Nanobody swaps against a pyridoxamine 5'-phosphate oxidase domain protein

The target is a pyridoxamine 5'-phosphate oxidase N-terminal domain-containing protein from the Terrabacteria group.

Target sequence: MNTIPDSHRDLFDGAHIATLSTLGADGTPQVTALWYLADGDTVATSLMTSRQKYKNILAHPKATLFIIDPANPFRTLEIRADASIESDPDLALFDRVVRRYGQDPATFPAPREDRVVLRLTPTRVVAQG

Starting nanobody, numbered sequentially along the chain: QLQLVETGGGLVKPGGSLRLSCVVSGFTLRVIFMAWVRQAPGKELEWVSTIEGNTGDAYYEDSVRGRFTISTDNAKNTLYLQMSSLKPEDTAVYYCARVRTIVGSRVYRADPWGQGTQVTVSS

Co-folded model of the target and the binder:
Amino acid sequence: MNTIPDSHRDLFDGAHIATLSTLGADGTPQVTALWYLADGDTVATSLMTSRQKYKNILAHPKATLFIIDPANPFRTLEIRADASIESDPDLALFDRVVRRYGQDPATFPAPREDRVVLRLTPTRVVAQG
Amino acid sequence: QLQLVETGGGLVKPGGSLRLSCVVSGFTLRVIFMAWVRQAPGKELEWVSTIEGNTGDAYYEDSVRGRFTISTDNAKNTLYLQMSSLKPEDTAVYYCARVRTIVGSRVYRADPWGQGTQVTVSS
């Protein structure tokens, strides 16, 4: 299955902190926390091009997003995905992510330079609980 | 009014060199990806090279690595492809394109495209 099931749509559409797994050059998984947008069944998030996860995506364009329901740790959503990179020259996507998580882009203390969009297109979705 | 105009193609002997230019109008090269893509007669489009306009980070298809160099001159809003050690299999129409989507380091989706410039490598 490559779509978000209705049973876990609320978990996907919620503004929870997610975990992203990418593969390093030596095959070691790198795991980081991140904010994202739910865009239909795809995921979009902002990355800096200086970060290791960006370099991992360029070398191996696959990633897994994982979300645990903060109210029920047995309720989870795993999204295995193909990854692509898009330009964000006006920082429109970055600003949307910041606002989704309740912050003001005008004052949010994060670098605005060298940002791109990471888009995840699900290839397999595993829902539990 | 986005426009991409390629020039610099021509007939060259094997082992020779050419520099292709792509003059861009209607947008700036900063913070976007640009690419060169080619199509040999009767073949599918083949990605050649991609550059991120702000950082200058460049990526190449394996068969051209070490022979071709992609670059930009942001003051002239111009993308270049310096081609060296040309081979008959490099014969193609070469297009520059604004990259919309990258998978790995290769172009997945691009719009707009230039009209192309012919490179012919022949004895």

All structures here are computed, and each verdict reflects a predicted interface rather than a measured affinity.

What does Tyr59→Phe do in the nanobody's CDR2 loop?

Prediction: The modelled interaction gets stronger, and this design becomes the running best. The starting nanobody has no reliable placement on the target, whereas this one settles with Phe59 against the target's helical Leu58. Removing the hydroxyl may suit that nonpolar neighbour, though there is no starting pose to compare.

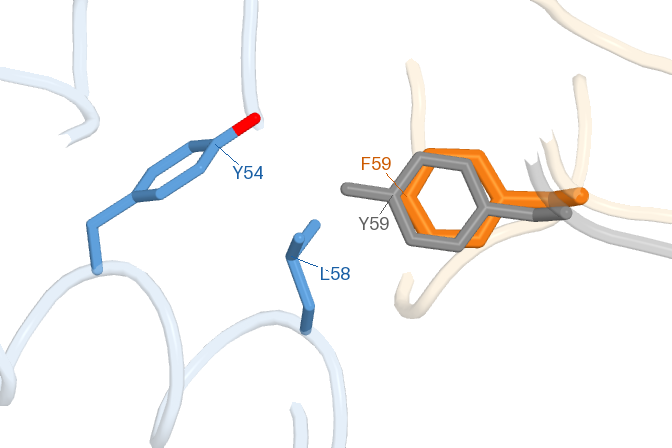
Tyr59→Phe beside target Tyr54 and Leu58, with the old side chain in gray, the new one in orange and target residues in blue. These views use one predicted model apiece and draw its polar contacts as dashes; the discussion ignores those that don't recur across predictions.

How does Arg98→Tyr fare at the base of CDR3?

Prediction: The design is far less likely to bind, by the model, so Arg98 stays. The arginine only grazes target Ser87 and Pro89, yet with tyrosine the nanobody cannot be placed confidently. Such light contacts do not explain so large a loss.

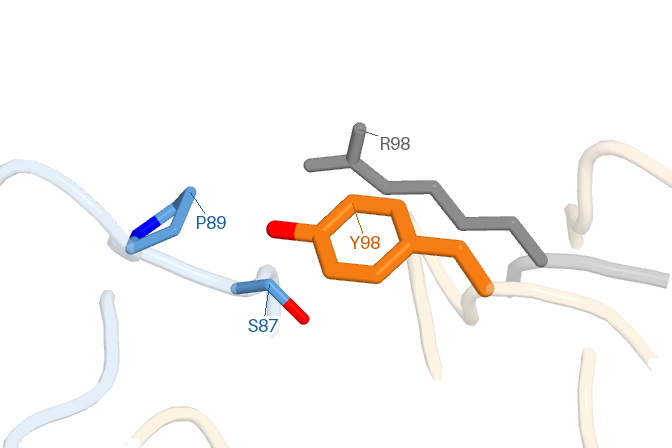
Arg98→Tyr near target Ser87 and Pro89.

What happens with Phe33→His in CDR1?

Prediction: The modelled interaction gets much weaker, and Phe33 is kept. Its ring rests on target Ile85, Ser87 and Val116, while the histidine design finds no dependable pose. Ile85 and Val116 are hydrophobic strand residues, probably a poor match for a smaller, more polar ring.

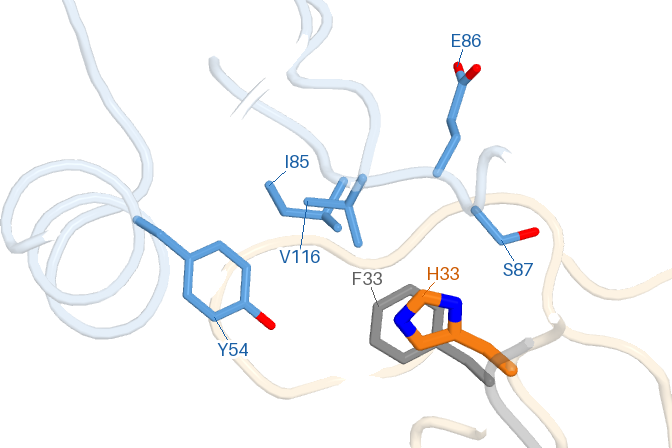
Phe33→His among target Tyr54, Ile85, Ser87 and Val116.

And Asn54→Asp in CDR2?

Prediction: Binding becomes less likely, by the model, and the swap is dropped. Asn54 lightly touches Asp114 in a target loop, and with aspartate the placement turns uncertain. The two side chains have similar shapes, so repulsion between negative charges is a plausible cause.

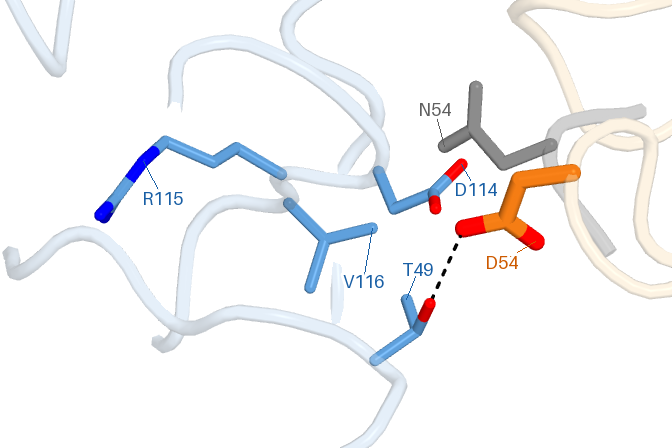
Asn54→Asp near target Thr49, Asp114, Arg115 and Val116.

What do Val31→Pro and Phe33→Arg do together in CDR1?

Prediction: They weaken the modelled interaction, and neither is kept. In the running best, Val31 leans on target Pro89 and Phe33 covers target Ile85, Ser87 and Val116. The new design has no trustworthy pose. Proline may strain the loop, or arginine may put charge on a greasy patch, but the effects cannot be separated.

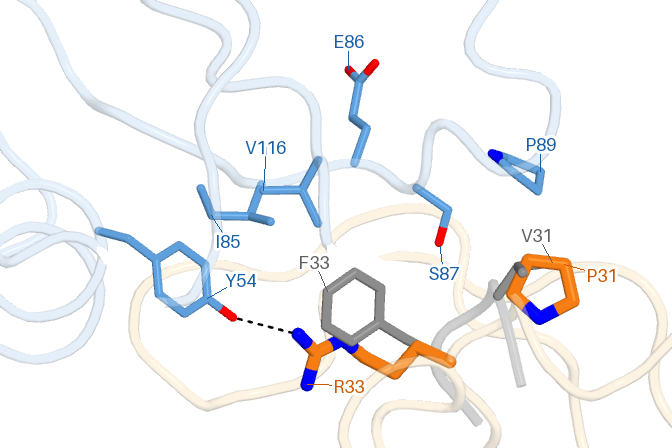
Val31→Pro and Phe33→Arg with target Ile85, Ser87, Pro89 and Val116.

What comes of Gly104→Leu in CDR3?

Prediction: By the model, this design is much less likely to bind, so glycine remains. Gly104 skims target Ile57, Leu58 and Pro61, where a helix gives way to a loop. Leucine leaves the pose unresolved, perhaps because it lacks room or because CDR3 needs a bend that glycine makes easily.

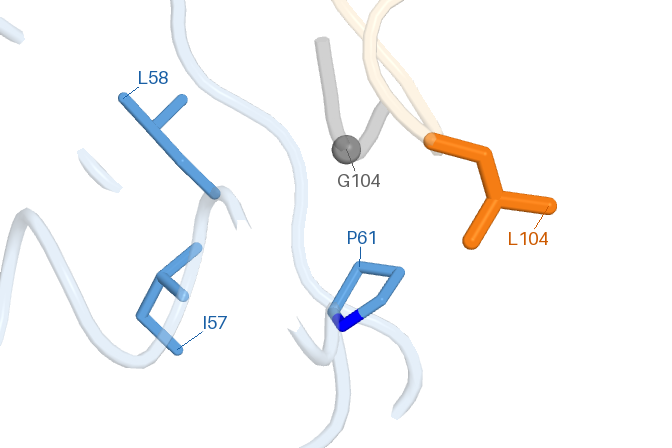
Gly104→Leu beside target Ile57, Leu58 and Pro61.

How does Ile32→Tyr play out in CDR1?

Prediction: The modelled interaction strengthens, and Tyr32 joins the running best. Isoleucine lies against target Ser87 and Pro89. Tyrosine keeps the Pro89 contact, and the backbone of the nanobody's Phe33 gains a hydrogen bond to target Ser87. Aromatic rings often stack well on proline, which may help seat the loop.

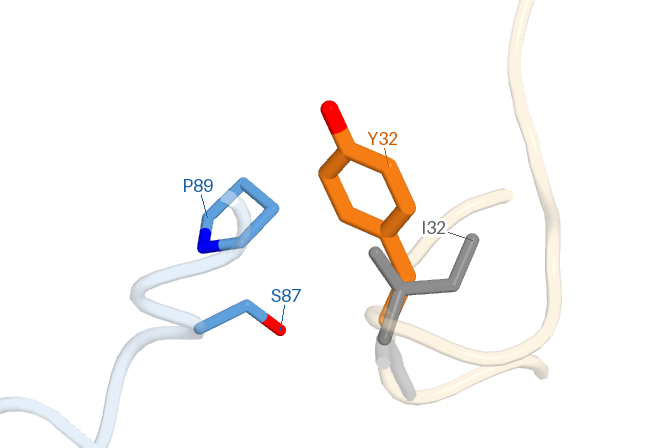
Ile32→Tyr next to target Ser87 and Pro89.

What about Val31→Asp, one position earlier?

Prediction: The modelled interaction is essentially unchanged, and Val31 stays. Valine's packing against target Pro89 gives way to aspartate's glancing contact with target Ser87 and Pro89. That packing therefore seems to contribute little.

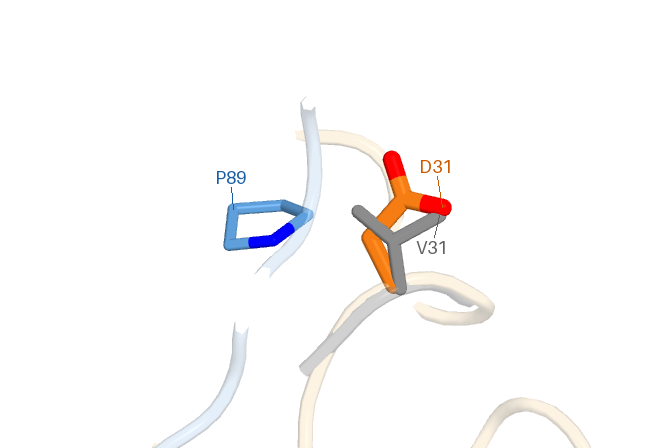
Val31→Asp beside target Pro89.

What follows when CDR1's Val31→Thr is combined with Arg100→Pro and Thr101→Val in CDR3?

Prediction: The nanobody becomes far less likely to bind, by the model, and all three swaps are discarded. Beforehand, Val31 sits on target Pro89, while Arg100 and Thr101 brush the target's stretch from Ser84 to Ser87. Afterwards, no convincing pose emerges. Proline restricts the backbone and could distort CDR3, although any of the swaps may contribute.

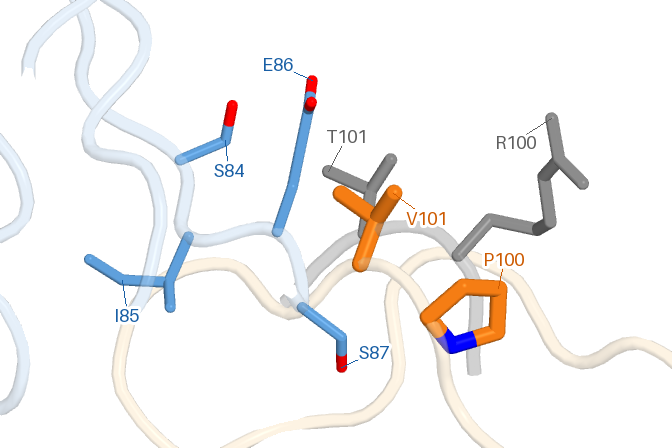
Arg100→Pro and Thr101→Val along target Ser84, Ile85, Glu86 and Ser87.

What is the effect of Ile102→Leu in CDR3?

Prediction: The design is more likely to bind, by the model, and Leu102 is carried forward. Both residues form a backbone-to-backbone hydrogen bond with target Ile85, but leucine also packs against it. Moving the side chain's branch one carbon outward appears to improve the hydrophobic fit.

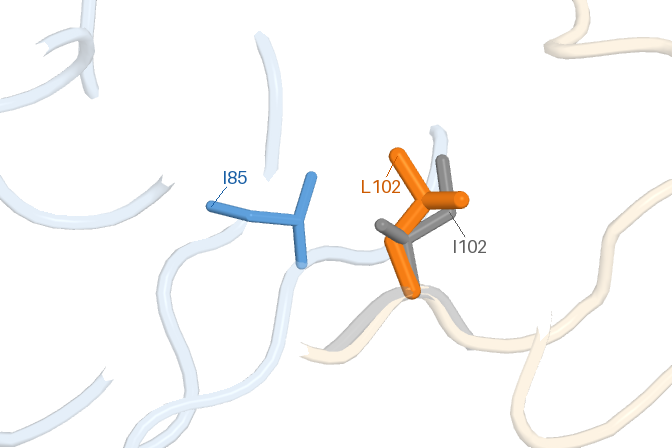
Ile102→Leu beside target Ile85.

Where does Glu52→Phe in CDR2 lead?

Prediction: It gives a stronger modelled interaction and a new running best. Glutamate has no steady partner on the target, whereas phenylalanine nestles against target Thr49 and Val116. The added nonpolar contact may help, as may removing a negative charge near target Asp114.

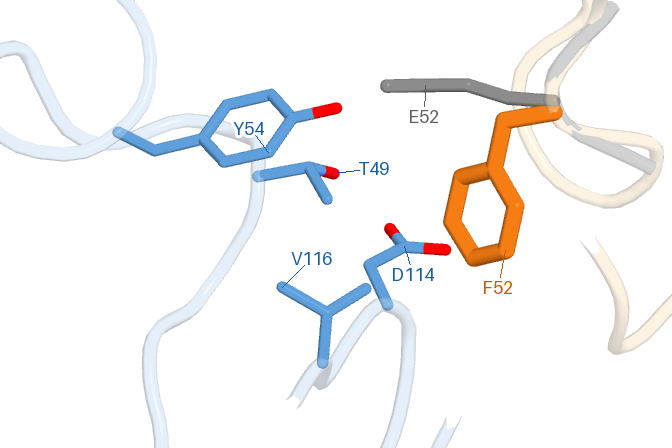
Glu52→Phe among target Thr49, Tyr54, Asp114 and Val116.

What if CDR3 takes Leu102→Pro, Val103→Leu and Gly104→Asn at once?

Prediction: The modelled interaction weakens sharply, and the running best stands. The old residues hold target Ile85, pack against target Pro61 and skim the nearby helix, while the new design cannot be positioned reliably. Proline lacks an amide hydrogen and might disrupt the backbone bond to Ile85, but the larger neighbours could also be responsible.

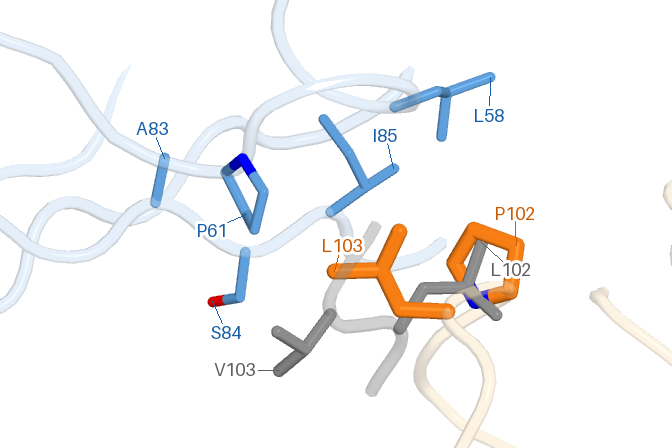
Leu102→Pro and Val103→Leu near target Leu58, Pro61, Ala83, Ser84 and Ile85.

How do Phe59→Tyr in CDR2 and Ser105→Pro in CDR3 fare as a pair?

Prediction: Binding is more likely, by the model, and both swaps are kept. The restored Tyr59 rests on target Leu58 as phenylalanine does, and position 105 only grazes that leucine either way. The contacts leave the gain unexplained. Proline might stiffen CDR3 helpfully, but it is not tested alone. The hydroxyl at 59 is evidently acceptable in this setting.

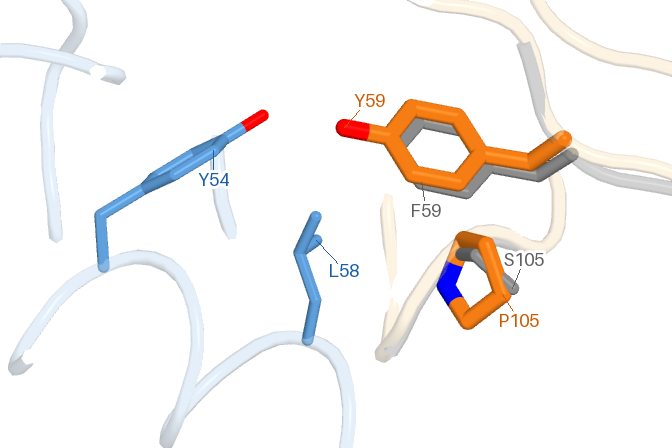
Phe59→Tyr and Ser105→Pro with target Tyr54 and Leu58.

What does Leu102→Val do in CDR3?

Prediction: The modelled interaction becomes far weaker, so Leu102 stays. Like leucine, valine makes the backbone hydrogen bond to target Ile85 and packs against it, so the contacts do not account for the drop. Valine and isoleucine both branch next to the backbone and both trail leucine, suggesting that side chain shape matters here.

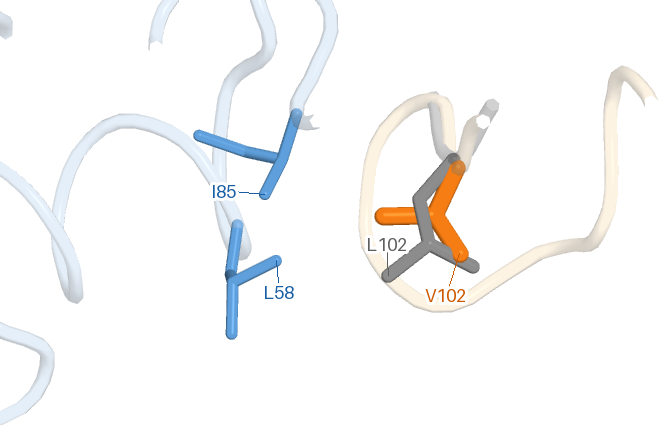
Leu102→Val near target Leu58 and Ile85.

How about Asn54→Phe in CDR2?

Prediction: This design is less likely to bind, by the model, and is set aside. In the running best, Asn54 now hydrogen bonds to target Asp114. Phenylalanine instead lies against target Glu113 and Asp114. Trading a hydrogen bond donor for a nonpolar ring is probably a poor exchange beside acidic residues.

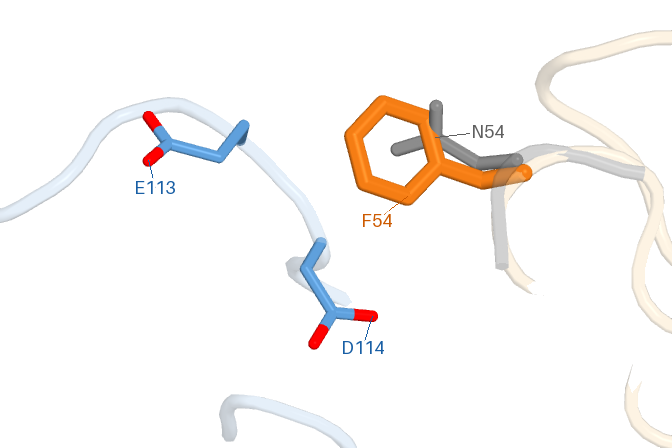
Asn54→Phe beside target Glu113 and Asp114.

What results from Phe52→Arg and Asn54→Ser in CDR2, together with Arg100→Leu in CDR3?

Prediction: The modelled interaction gets stronger, and all three enter the running best. Arg52 gives up the packing on target Thr49 and Val116 for light contact with target Ser87, Asp114, Arg115 and Val116. Ser54 preserves the hydrogen bond to Asp114, and Leu100 brushes target Ile85, Glu86 and Ser87 as arginine does. The nanobody's Phe33 also gains contact with the target's helical Tyr54. Positive charge near Asp114 may help, but no single swap can claim the gain.

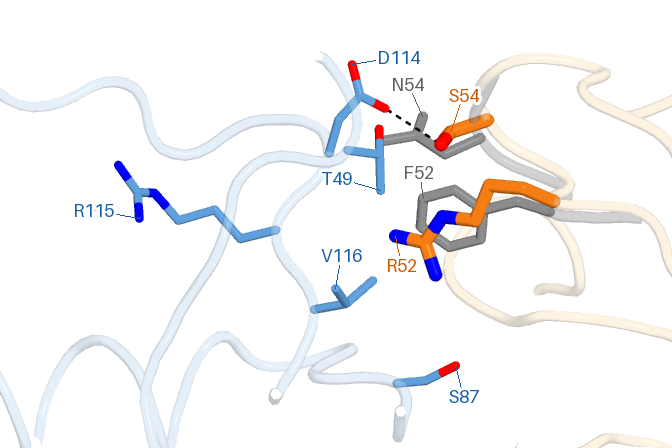
Phe52→Arg and Asn54→Ser among target Thr49, Ser87, Asp114, Arg115 and Val116.

What happens with Tyr32→Gln in CDR1?

Prediction: The design is about as likely to bind as before, by the model, and Tyr32 is retained. Tyrosine now lies against both target Ser87 and Pro89, while glutamine only just reaches them. The aromatic ring thus seems dispensable in this background.

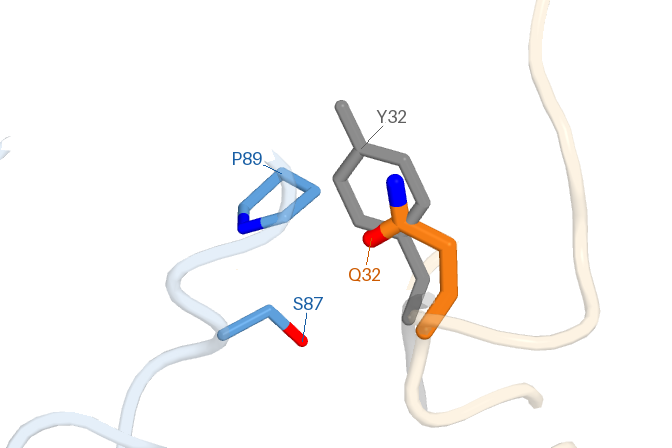
Tyr32→Gln next to target Ser87 and Pro89.

What do Phe33→Tyr, Ser54→Thr and Val99→Ile do, with one swap in each CDR?

Prediction: They make the modelled interaction much weaker, and none is adopted. In the running best, Phe33 packs against target Tyr54, Ile85 and Val116, with its backbone bonded to target Ser87. Ser54 bonds to target Asp114, and Val99 grazes Ser87. The new design has no reliable pose. Each swap adds just a hydroxyl or a carbon, so crowding or a buried polar group is plausible, but the culprit is not isolated.

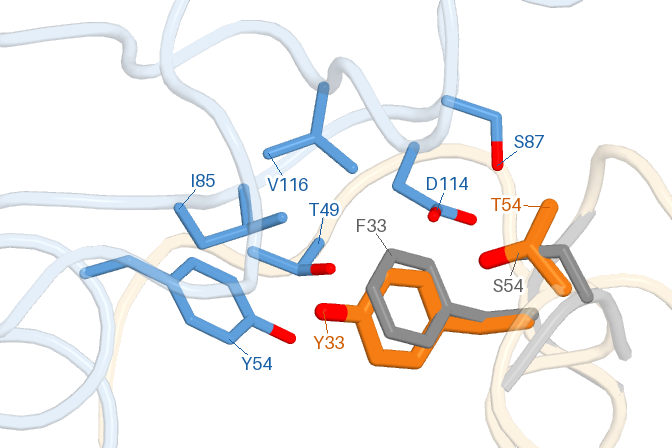
Phe33→Tyr and Ser54→Thr, laid onto the earlier design's pose, with target Tyr54, Ile85, Ser87, Asp114 and Val116.

The best design overall carries Ile32→Tyr, Glu52→Arg, Asn54→Ser, Arg100→Leu, Ile102→Leu and Ser105→Pro, with position 59 back at tyrosine. It has a confident predicted interface and is far more likely to bind than the start, by the model.

Its sequence: QLQLVETGGGLVKPGGSLRLSCVVSGFTLRVYFMAWVRQAPGKELEWVSTIRGSTGDAYYEDSVRGRFTISTDNAKNTLYLQMSSLKPEDTAVYYCARVLTLVGPRVYRADPWGQGTQVTVSS

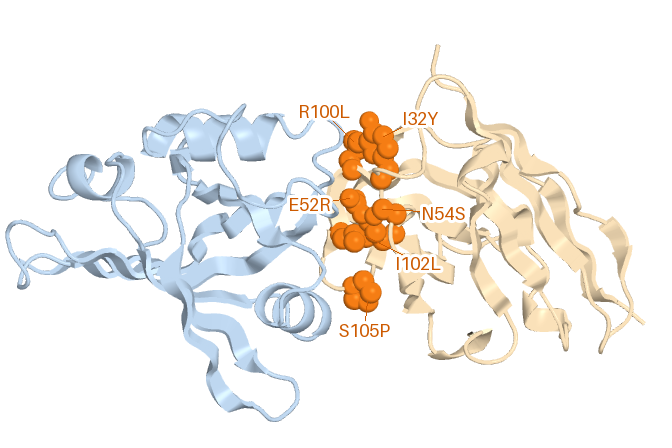
The whole final complex, with the target in pale blue, the nanobody in pale orange and side chains that differ from the start as orange spheres.

Against this target, the predictions favor hydrophobic packing supported by backbone hydrogen bonds. The nanobody's Phe33 covers target Tyr54, Ile85 and Val116 while bonding to Ser87. Its Leu102 meets target Ile85 through both a backbone bond and packing, and is preferred to isoleucine or valine. At nanobody position 54, they favor a small, neutral donor such as serine or asparagine facing target Asp114.

Around that core, an aromatic ring at nanobody position 59 rests on target Leu58, and Val103 meets target Pro61. Nanobody positions 31 and 32 contact target Pro89, but each tolerates a polar replacement. At 52, phenylalanine is favored over glutamate, and arginine works in combination with other swaps.

In the nanobody, the predictions argue against histidine at 33, aspartate or phenylalanine at 54, tyrosine at 98 and leucine in place of Gly104. Prolines at 31, 100 and 102 also deserve caution, though each appears only alongside other swaps.